Substitutions in a minibinder against a MORN repeat-containing protein

The target is a MORN repeat-containing protein from a Bacteroidales bacterium: MKTFYLTIGLILFVSISSLKAQDSCKVLVKNLQGAYNGGCKKGLAHGKGTANGVDSYEGSFKKGYPNGRGKYIWSTGAVYNGSWEMGVRNGEGTYAFIENGKEIIQDGIWKNDKYVGPKPILPRIIQKTNINSASFVRTGDGNSITIKITMNGVSQSVEDFSMSASSGTEFSNGVSIGFRGIGFPFTCKINFKSWNQMKSVLFDRKLEFEITQPGGWELKIEN

The starting binder is a helical miniprotein of 88 residues: SIEALLRAMEELREAYRASGDDSGAFFAGIFRERLRESDPDTQLLVLLAIRRFLVVFPAESDDEEVNRKREEVLRAVEAARREVERAR

Folding the sequences together gives this model.
């Protein structure tokens, strides 16, 4: 085996063939180049690993890049914990840094290394009785909710329909019902009766829910 | 002080390792290394990074020892920050 003085000391603990492959395992982010420990595939960082260069990273790698879940610390003192896609922040994550002496936290959704905004807070179902499914979609900014009741994908006729809500003004437009001018948190109880598909049982159906994130909302109740 | 913080960081690193949190142990080691090698201005950046890491990124588990050591480090960071500020 070739022995050089470069193998003296702890960090030069290598053999020629197998450890050279591990020692030459590349991280393709310049500021993470330095000491790497972890998985390696075709000479590139792959799988779980740690990289310590100007910056530091611990997490998943793919083809030499942060990819998957990982924590990154910049030499400036900024930190990120979240999802990565081929070296850029992408998906859910939290970034914290200092700007003008003030700590800034950007917690939410990232796309192509850019902060998009906070993670949506999904509505919470408090009670569900004889409801096959209830799904919520945030349609954007606003302060309203539209409610649809369907069976097999089409509008369902209902009996003894009632709603009560913490705020807002009820509306109906023949296709849907809902509330406008709602405040948040918004709570709502919906009660009605409707037949099963065979029209042999008239079910009492109940839904109670809470929405904390402001916006326009759509609720689809499928029976 | 910096020495008290370095000691608290080592205890936290050991707590992370015992709980199986290799990520936490890795960064605790990196922070200790950077604090020892840095001038006062760089030490302030490292102290801020430690605080952000602990405040913003909760432990991977609800291990009581890890959580206690994280709180000890947070207190030691604030004391060290004030000491470094006075020395600048």

The site is a set of target strands and their connecting loops. Binder helix 2 lays Phe26, Phe27, Ile30 and Phe31 across the region of target Thr50 to Glu58, Lys71 and Ile73. Binder helix 3 and the following loop cover target Gly77 to Asn81 and Thr94 to Ile98, with salt bridges to target Lys71 and Glu103. All structures and outcomes here are computed predictions, and no binding has been measured.

Round 1 tries Phe31→Arg/Arg34→Met, which is predicted to be very harmful. In the starting binder, Phe31 rests on target Ile73, while Arg34 hydrogen-bonds to target Asn52 and the backbone of Gly53 and Val54. The variant has no reliable placement on the target, so its contacts are unknown. A charge beside isoleucine and a methionine unable to donate those hydrogen bonds are both plausible causes.

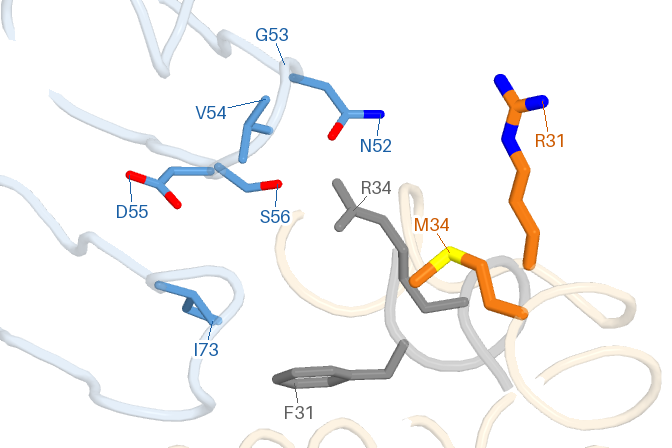
Phe31→Arg/Arg34→Met is laid onto the earlier pose near target Asn52, Gly53, Val54 and Ile73, with old side chains gray, new ones orange and target residues blue. Here and below, any dashes link polar atoms that lie close in one sampled model; the text goes by what most predictions agree on, which may be fewer bonds.

In round 2, Arg34→Glu/Glu60→Asp is expected to reduce affinity sharply, and the binding geometry becomes uncertain. Glutamate cannot replace Arg34 as a donor to the target's backbone carbonyls. Aspartate keeps the charge of binder loop residue Glu60, but may be too short to preserve its salt bridge with target Lys71.

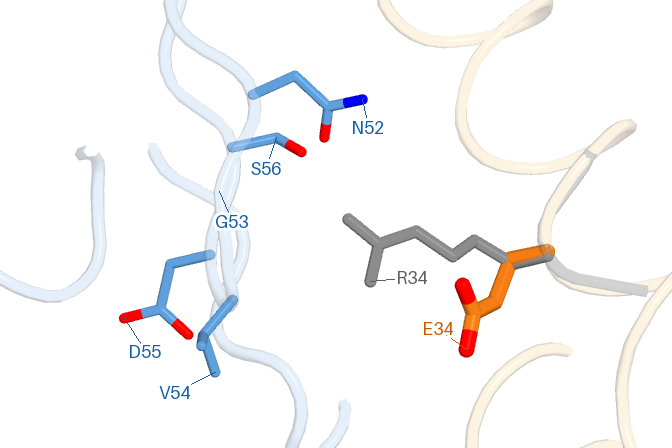
Arg34→Glu is overlaid on the earlier pose beside target Asn52 to Ser56.

The round 3 variant, Ile30→Gly/Glu60→Gln, is predicted to bind far more weakly than the start. Glycine removes the side chain that leans on target Asn52 and tends to loosen helices, while glutamine removes the charge that pairs with target Lys71. No dependable complex emerges to show which matters more.

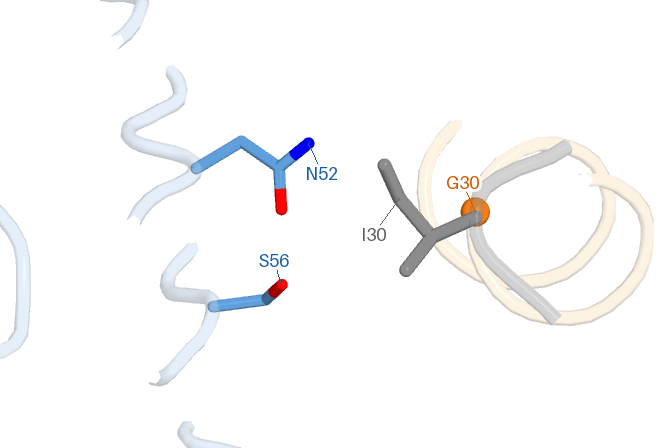
Ile30→Gly is shown with target Asn52 and Ser56.

Round 4 pairs Glu33→Arg/Glu60→Gln and is predicted to be very harmful, again leaving the pose unresolved. Binder Glu33, on helix 2, only grazes target Asn52, so it has little contact to lose. Suspicion falls on the missing salt bridge to target Lys71, although Glu60 has not been changed alone.

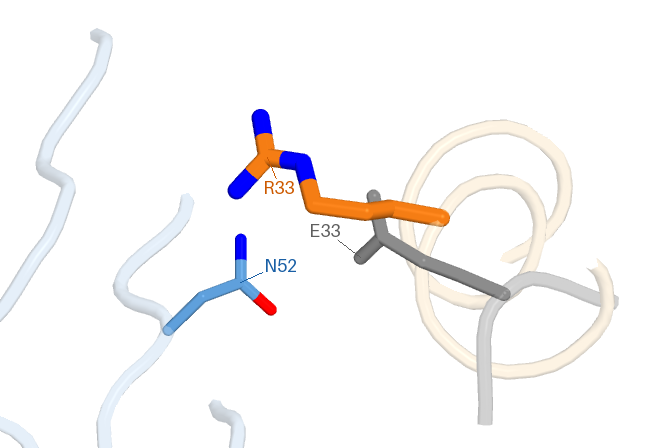
Glu33→Arg appears next to target Asn52.

With Glu33→Tyr/Arg51→Glu, round 5 is expected to reduce affinity greatly. Arg51 on binder helix 3 forms a salt bridge with target Glu103, and reversing its charge would probably turn attraction into repulsion. The bulky tyrosine near target Asn52 could also contribute, but the variant cannot be placed well enough to tell.

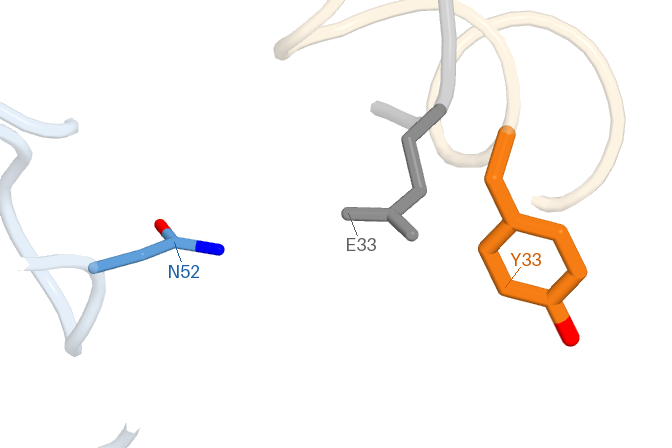
Glu33→Tyr is superimposed on the earlier pose near target Asn52.

Round 6 introduces Phe53→Ser/Val56→Ser, and the design is predicted to bind much more weakly. On binder helix 3, Phe53 lightly brushes target Lys71 and Ile73, and Val56 sits against target Thr94. The variant finds no convincing pose, perhaps because small polar serines remove nonpolar surface and support the helix less well.

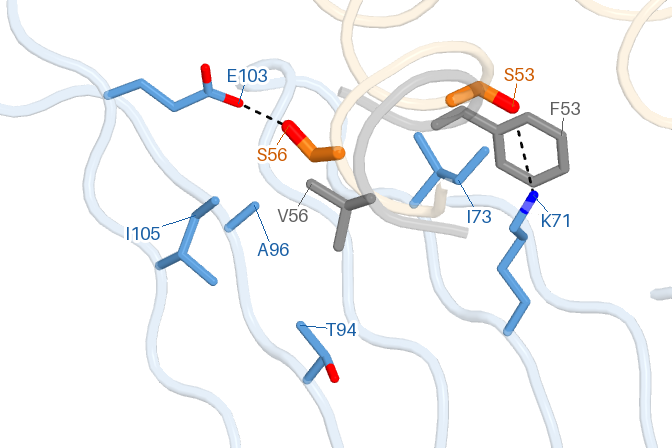
Phe53→Ser/Val56→Ser is shown among target Lys71, Ile73, Thr94 and Ala96.

Phe26→Met/Ala49→His, in round 7, is predicted to be strongly harmful. Binder Phe26 covers target Thr50, Ser56 and Glu58, and binder Ala49 fits against target Gly77. With no trustworthy new contacts, the explanation is an inference: methionine lacks a flat ring to lay on the strands, and histidine may be too large for the close approach to glycine.

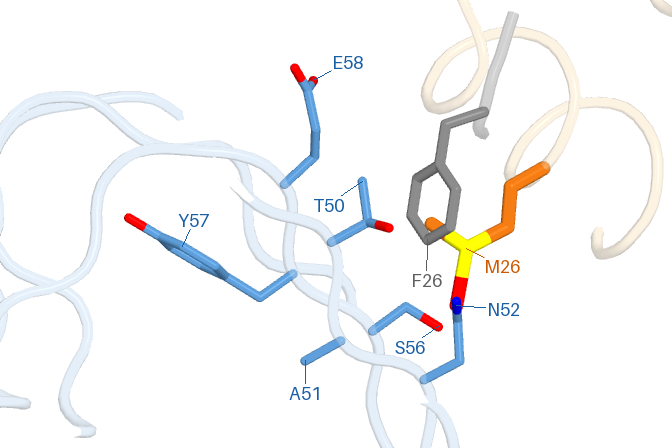
Phe26→Met is shown with target Thr50 to Asn52 and Ser56 to Glu58.

Round 8 makes Phe27→Tyr/Ile30→Asn, which is expected to reduce affinity severely. Binder Phe27 lies among target Ser56, Tyr57, Glu58, Lys71 and Ile73, where an added hydroxyl may lack room or a partner. Asparagine replaces the nonpolar contact with target Asn52 and is less suited to a helix. The resulting complex is too uncertain to interpret.

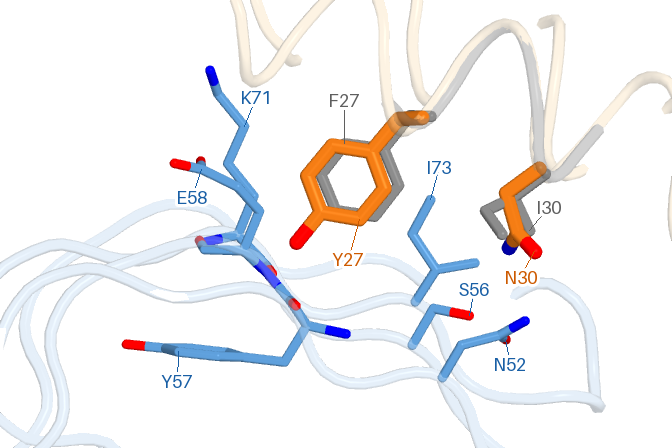
Phe27→Tyr/Ile30→Asn is laid onto the earlier pose near target Asn52, Ser56 to Glu58, Lys71 and Ile73.

Round 9 tries Phe26→Trp/Leu45→Gln, and this variant is predicted to bind more tightly than the start. Trp26 keeps the contacts with target Thr50, Ser56 and Glu58 and extends to Ala51, Asn52 and Tyr57, while binder Phe27 gives up target Ser56 and Tyr57. Gln45 on helix 3 only skims the target's Ser75 to Gly77, as leucine did. Wider coverage of the strands by the indole ring is the likelier explanation, though the substitutions are not separated. Both are carried forward in the best design so far.

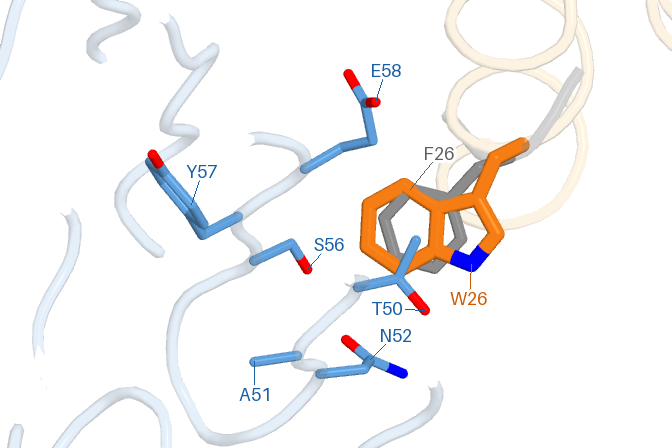
Phe26→Trp is shown with target Thr50 to Asn52 and Ser56 to Glu58.

On that background, Ser23→Tyr/Phe57→Arg in round 10 is predicted to be very harmful. Ser23 on binder helix 2 hydrogen-bonds to target Glu58 and Lys71, a spot where tyrosine may not fit. Binder loop residue Phe57 lies against target Val79, Tyr80 and Asn81, packing that a flexible, charged arginine may reproduce poorly. The variant has no reliable pose.

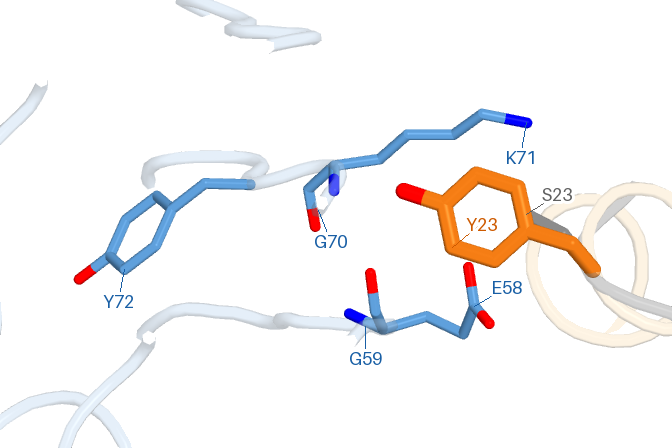
Ser23→Tyr is overlaid on the earlier pose near target Glu58, Lys71 and Tyr72.

Round 11, Ile30→Glu/Arg51→Lys, is expected to reduce affinity greatly and leaves the binder's position in doubt. Lysine retains the charge of Arg51, which in the best design so far makes only marginal contact with target Glu103. Placing a carboxylate where isoleucine meets target Asn52 is the more drastic change and may be the costlier one.

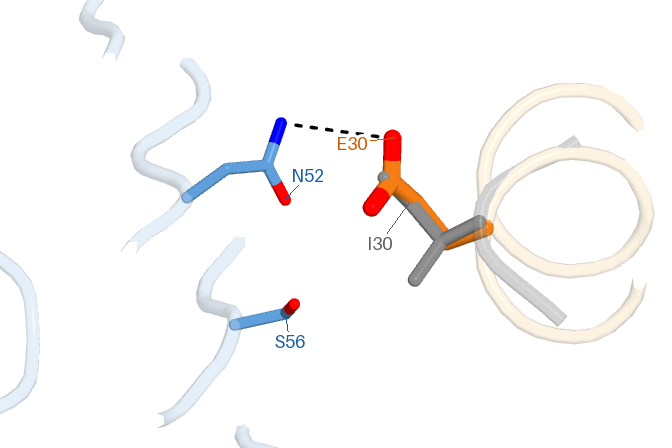
Ile30→Glu appears beside target Asn52 and Ser56.

In round 12, the Ile30→Val/Arg51→Ala variant is predicted to bind more weakly. The shorter valine only brushes target Asn52 and Ser56, and alanine loses touch with target Glu103. Elsewhere, binder Val56 gains packing with target Val79 and a backbone hydrogen bond to Asn81, and binder Phe57 replaces Phe53 against target Lys71. These gains apparently do not offset the losses.

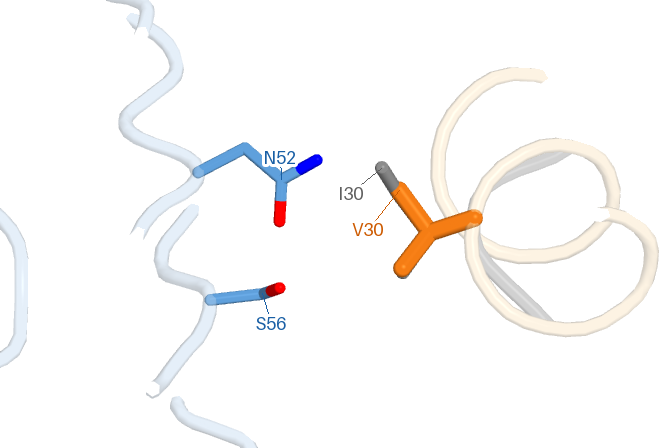
Ile30→Val is shown with target Asn52 and Ser56.

Round 13 combines Ile30→Val/Asn67→Ala and is predicted to be helpful. Val30 trades packing on target Asn52 for a light touch on Ser56, and position 67 on helix 4 has no lasting target contact before or after. Binder Arg34 shifts a hydrogen bond from the backbone of target Val54 to that of Trp74, and binder Gln45 gains one to the backbone of target Thr76. The contrast with round 12 suggests that losing Arg51 was costly, that alanine steadies helix 4, or both. Val30 and Ala67 are kept.

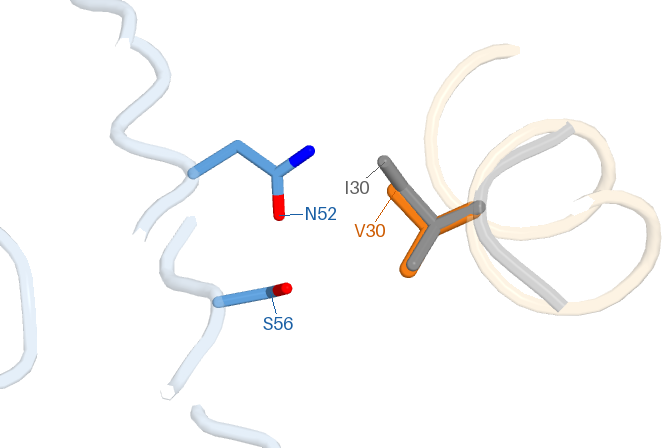
Ile30→Val is drawn beside target Asn52 and Ser56.

Asp39→Ser/Asp41→Glu, in round 14, is expected to enhance affinity. Both positions lie in a binder loop, and neither the old nor the new residues steadily touch the target, so the contacts do not explain the gain. This variant becomes the best design so far.

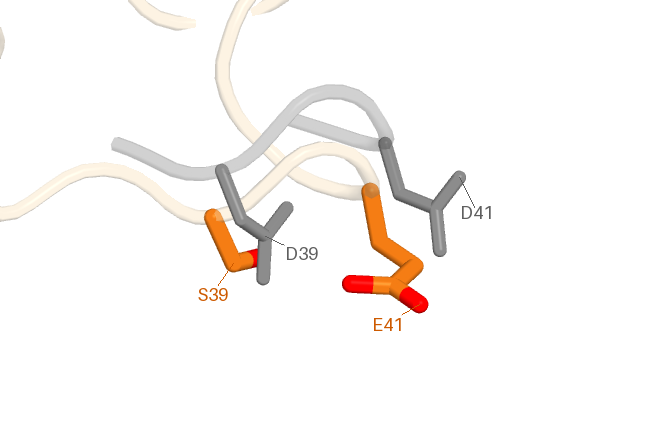
Asp39→Ser/Asp41→Glu is shown with no target residue close enough to draw.

Round 15 tests Ser19→Ala/Phe53→Tyr, which is predicted to be harmful. Binder Phe53 now rests on target Ile73, and tyrosine loses that contact without forming a steady replacement. Position 19 on helix 1 stays out of the interface, so the added hydroxyl is the more likely cause.

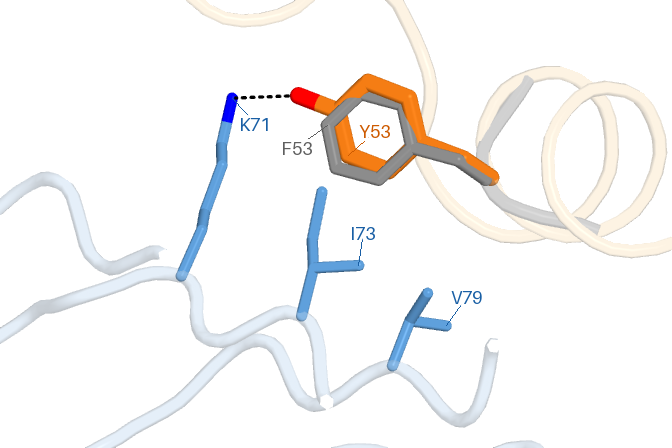
Phe53→Tyr is shown among target Lys71, Ile73 and Val79.

The round 16 design, Phe53→Tyr/Asp63→Ser, is predicted to bind more weakly. This time Tyr53 hydrogen-bonds to target Lys71 instead of packing against Ile73, while loop position 63 remains off the target. Binder Ser23 loses packing with target Glu58, and binder Trp26 with target Ala51 and Asn52. The new hydrogen bond seems a poor exchange for that fit.

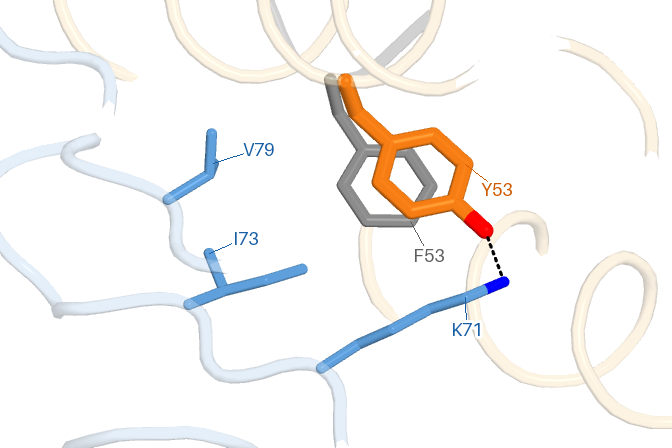
Phe53→Tyr appears with target Lys71, Ile73 and Val79.

In round 17, Trp26→Phe/Phe57→Pro is expected to reduce affinity sharply. The smaller ring at 26 reaches only target Thr50 and Glu58. Pro57 makes a backbone hydrogen bond to target Asn81 but gives up the packing along Val79 to Asn81. Binder Phe27 regains target Ser56 and Tyr57, binder Arg52 shifts its packing from target Phe97 to Gly77, and binder Gln45 loses its hold on target Ser75 and Thr76. Reduced aromatic coverage at either substituted position could account for the result.

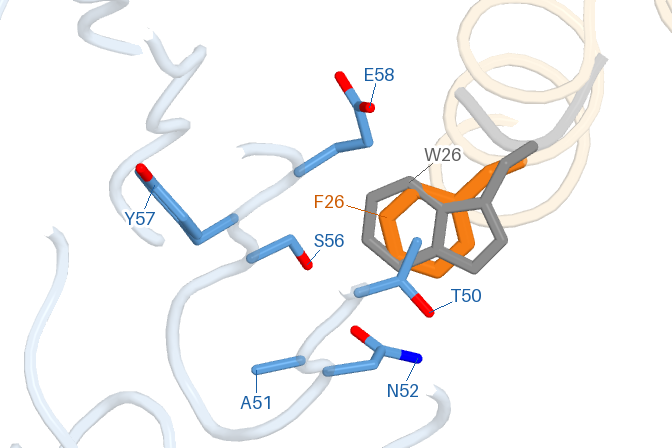
Trp26→Phe is shown with target Thr50 to Asn52 and Ser56 to Glu58.

Round 18 makes Ser23→Asn/Phe53→Tyr and is predicted to be very harmful. Asn23 still touches target Glu58 but lacks serine's hydrogen bond, and Tyr53 leaves target Ile73 to graze Lys71. Binder Arg34 moves its hydrogen bond from target Trp74 back to Val54, and binder Gln45 loses its contacts with target Ser75 and Thr76. The drop exceeds those of the other Tyr53 variants, suggesting that Asn23 adds a cost of its own.

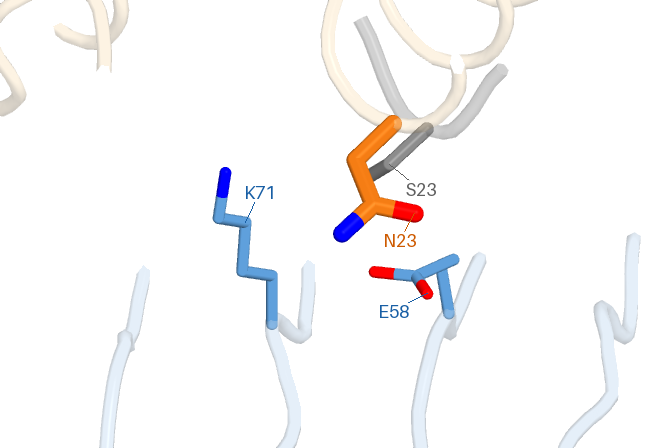
Ser23→Asn is drawn near target Glu58 and Lys71.

The best design overall comes from round 14 and is predicted to bind far more tightly than the start. It carries Phe26→Trp/Ile30→Val/Asp39→Ser/Asp41→Glu/Leu45→Gln/Asn67→Ala, and its interface is modelled with confidence.

Its sequence is: SIEALLRAMEELREAYRASGDDSGAWFAGVFRERLRESSPETQLQVLLAIRRFLVVFPAESDDEEVARKREEVLRAVEAARREVERAR

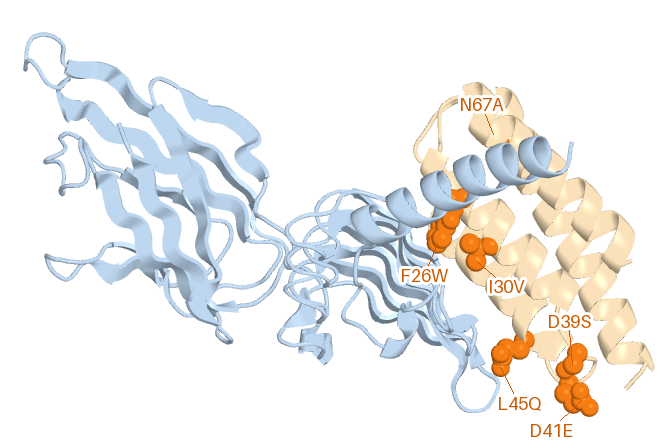
The whole final complex shows the target in pale blue and the binder in pale orange, with side chains that differ from the start as orange spheres.

Against this target, the predictions favor broad aromatic packing on the strands, though paired substitutions make each positional preference an inference. Binder Trp26 spans target Thr50 to Asn52 and Ser56 to Glu58, binder Phe27, Phe31 and Phe53 gather around target Ile73, and binder Phe57 covers target Val79 to Asn81. Small residues appear to suit the close approaches, with binder Ser23 at target Glu58 and binder Ala49 at target Gly77. Binder positions 30 and 56 seem to call for modest nonpolar side chains.

The favored polar contacts are binder Arg34 and Gln45 to the target backbone, binder Glu60 to target Lys71, and binder Arg51 and Arg52 to target Glu103. Arg52 and Leu48, neither of which was varied, also lie against the target's nonpolar patch around Ile98. The predictions argue against removing or reversing the interface charges, shrinking the aromatic rings, adding a hydroxyl at binder position 27 or 53, enlarging 23 or 49, and putting glycine or a polar residue at 30.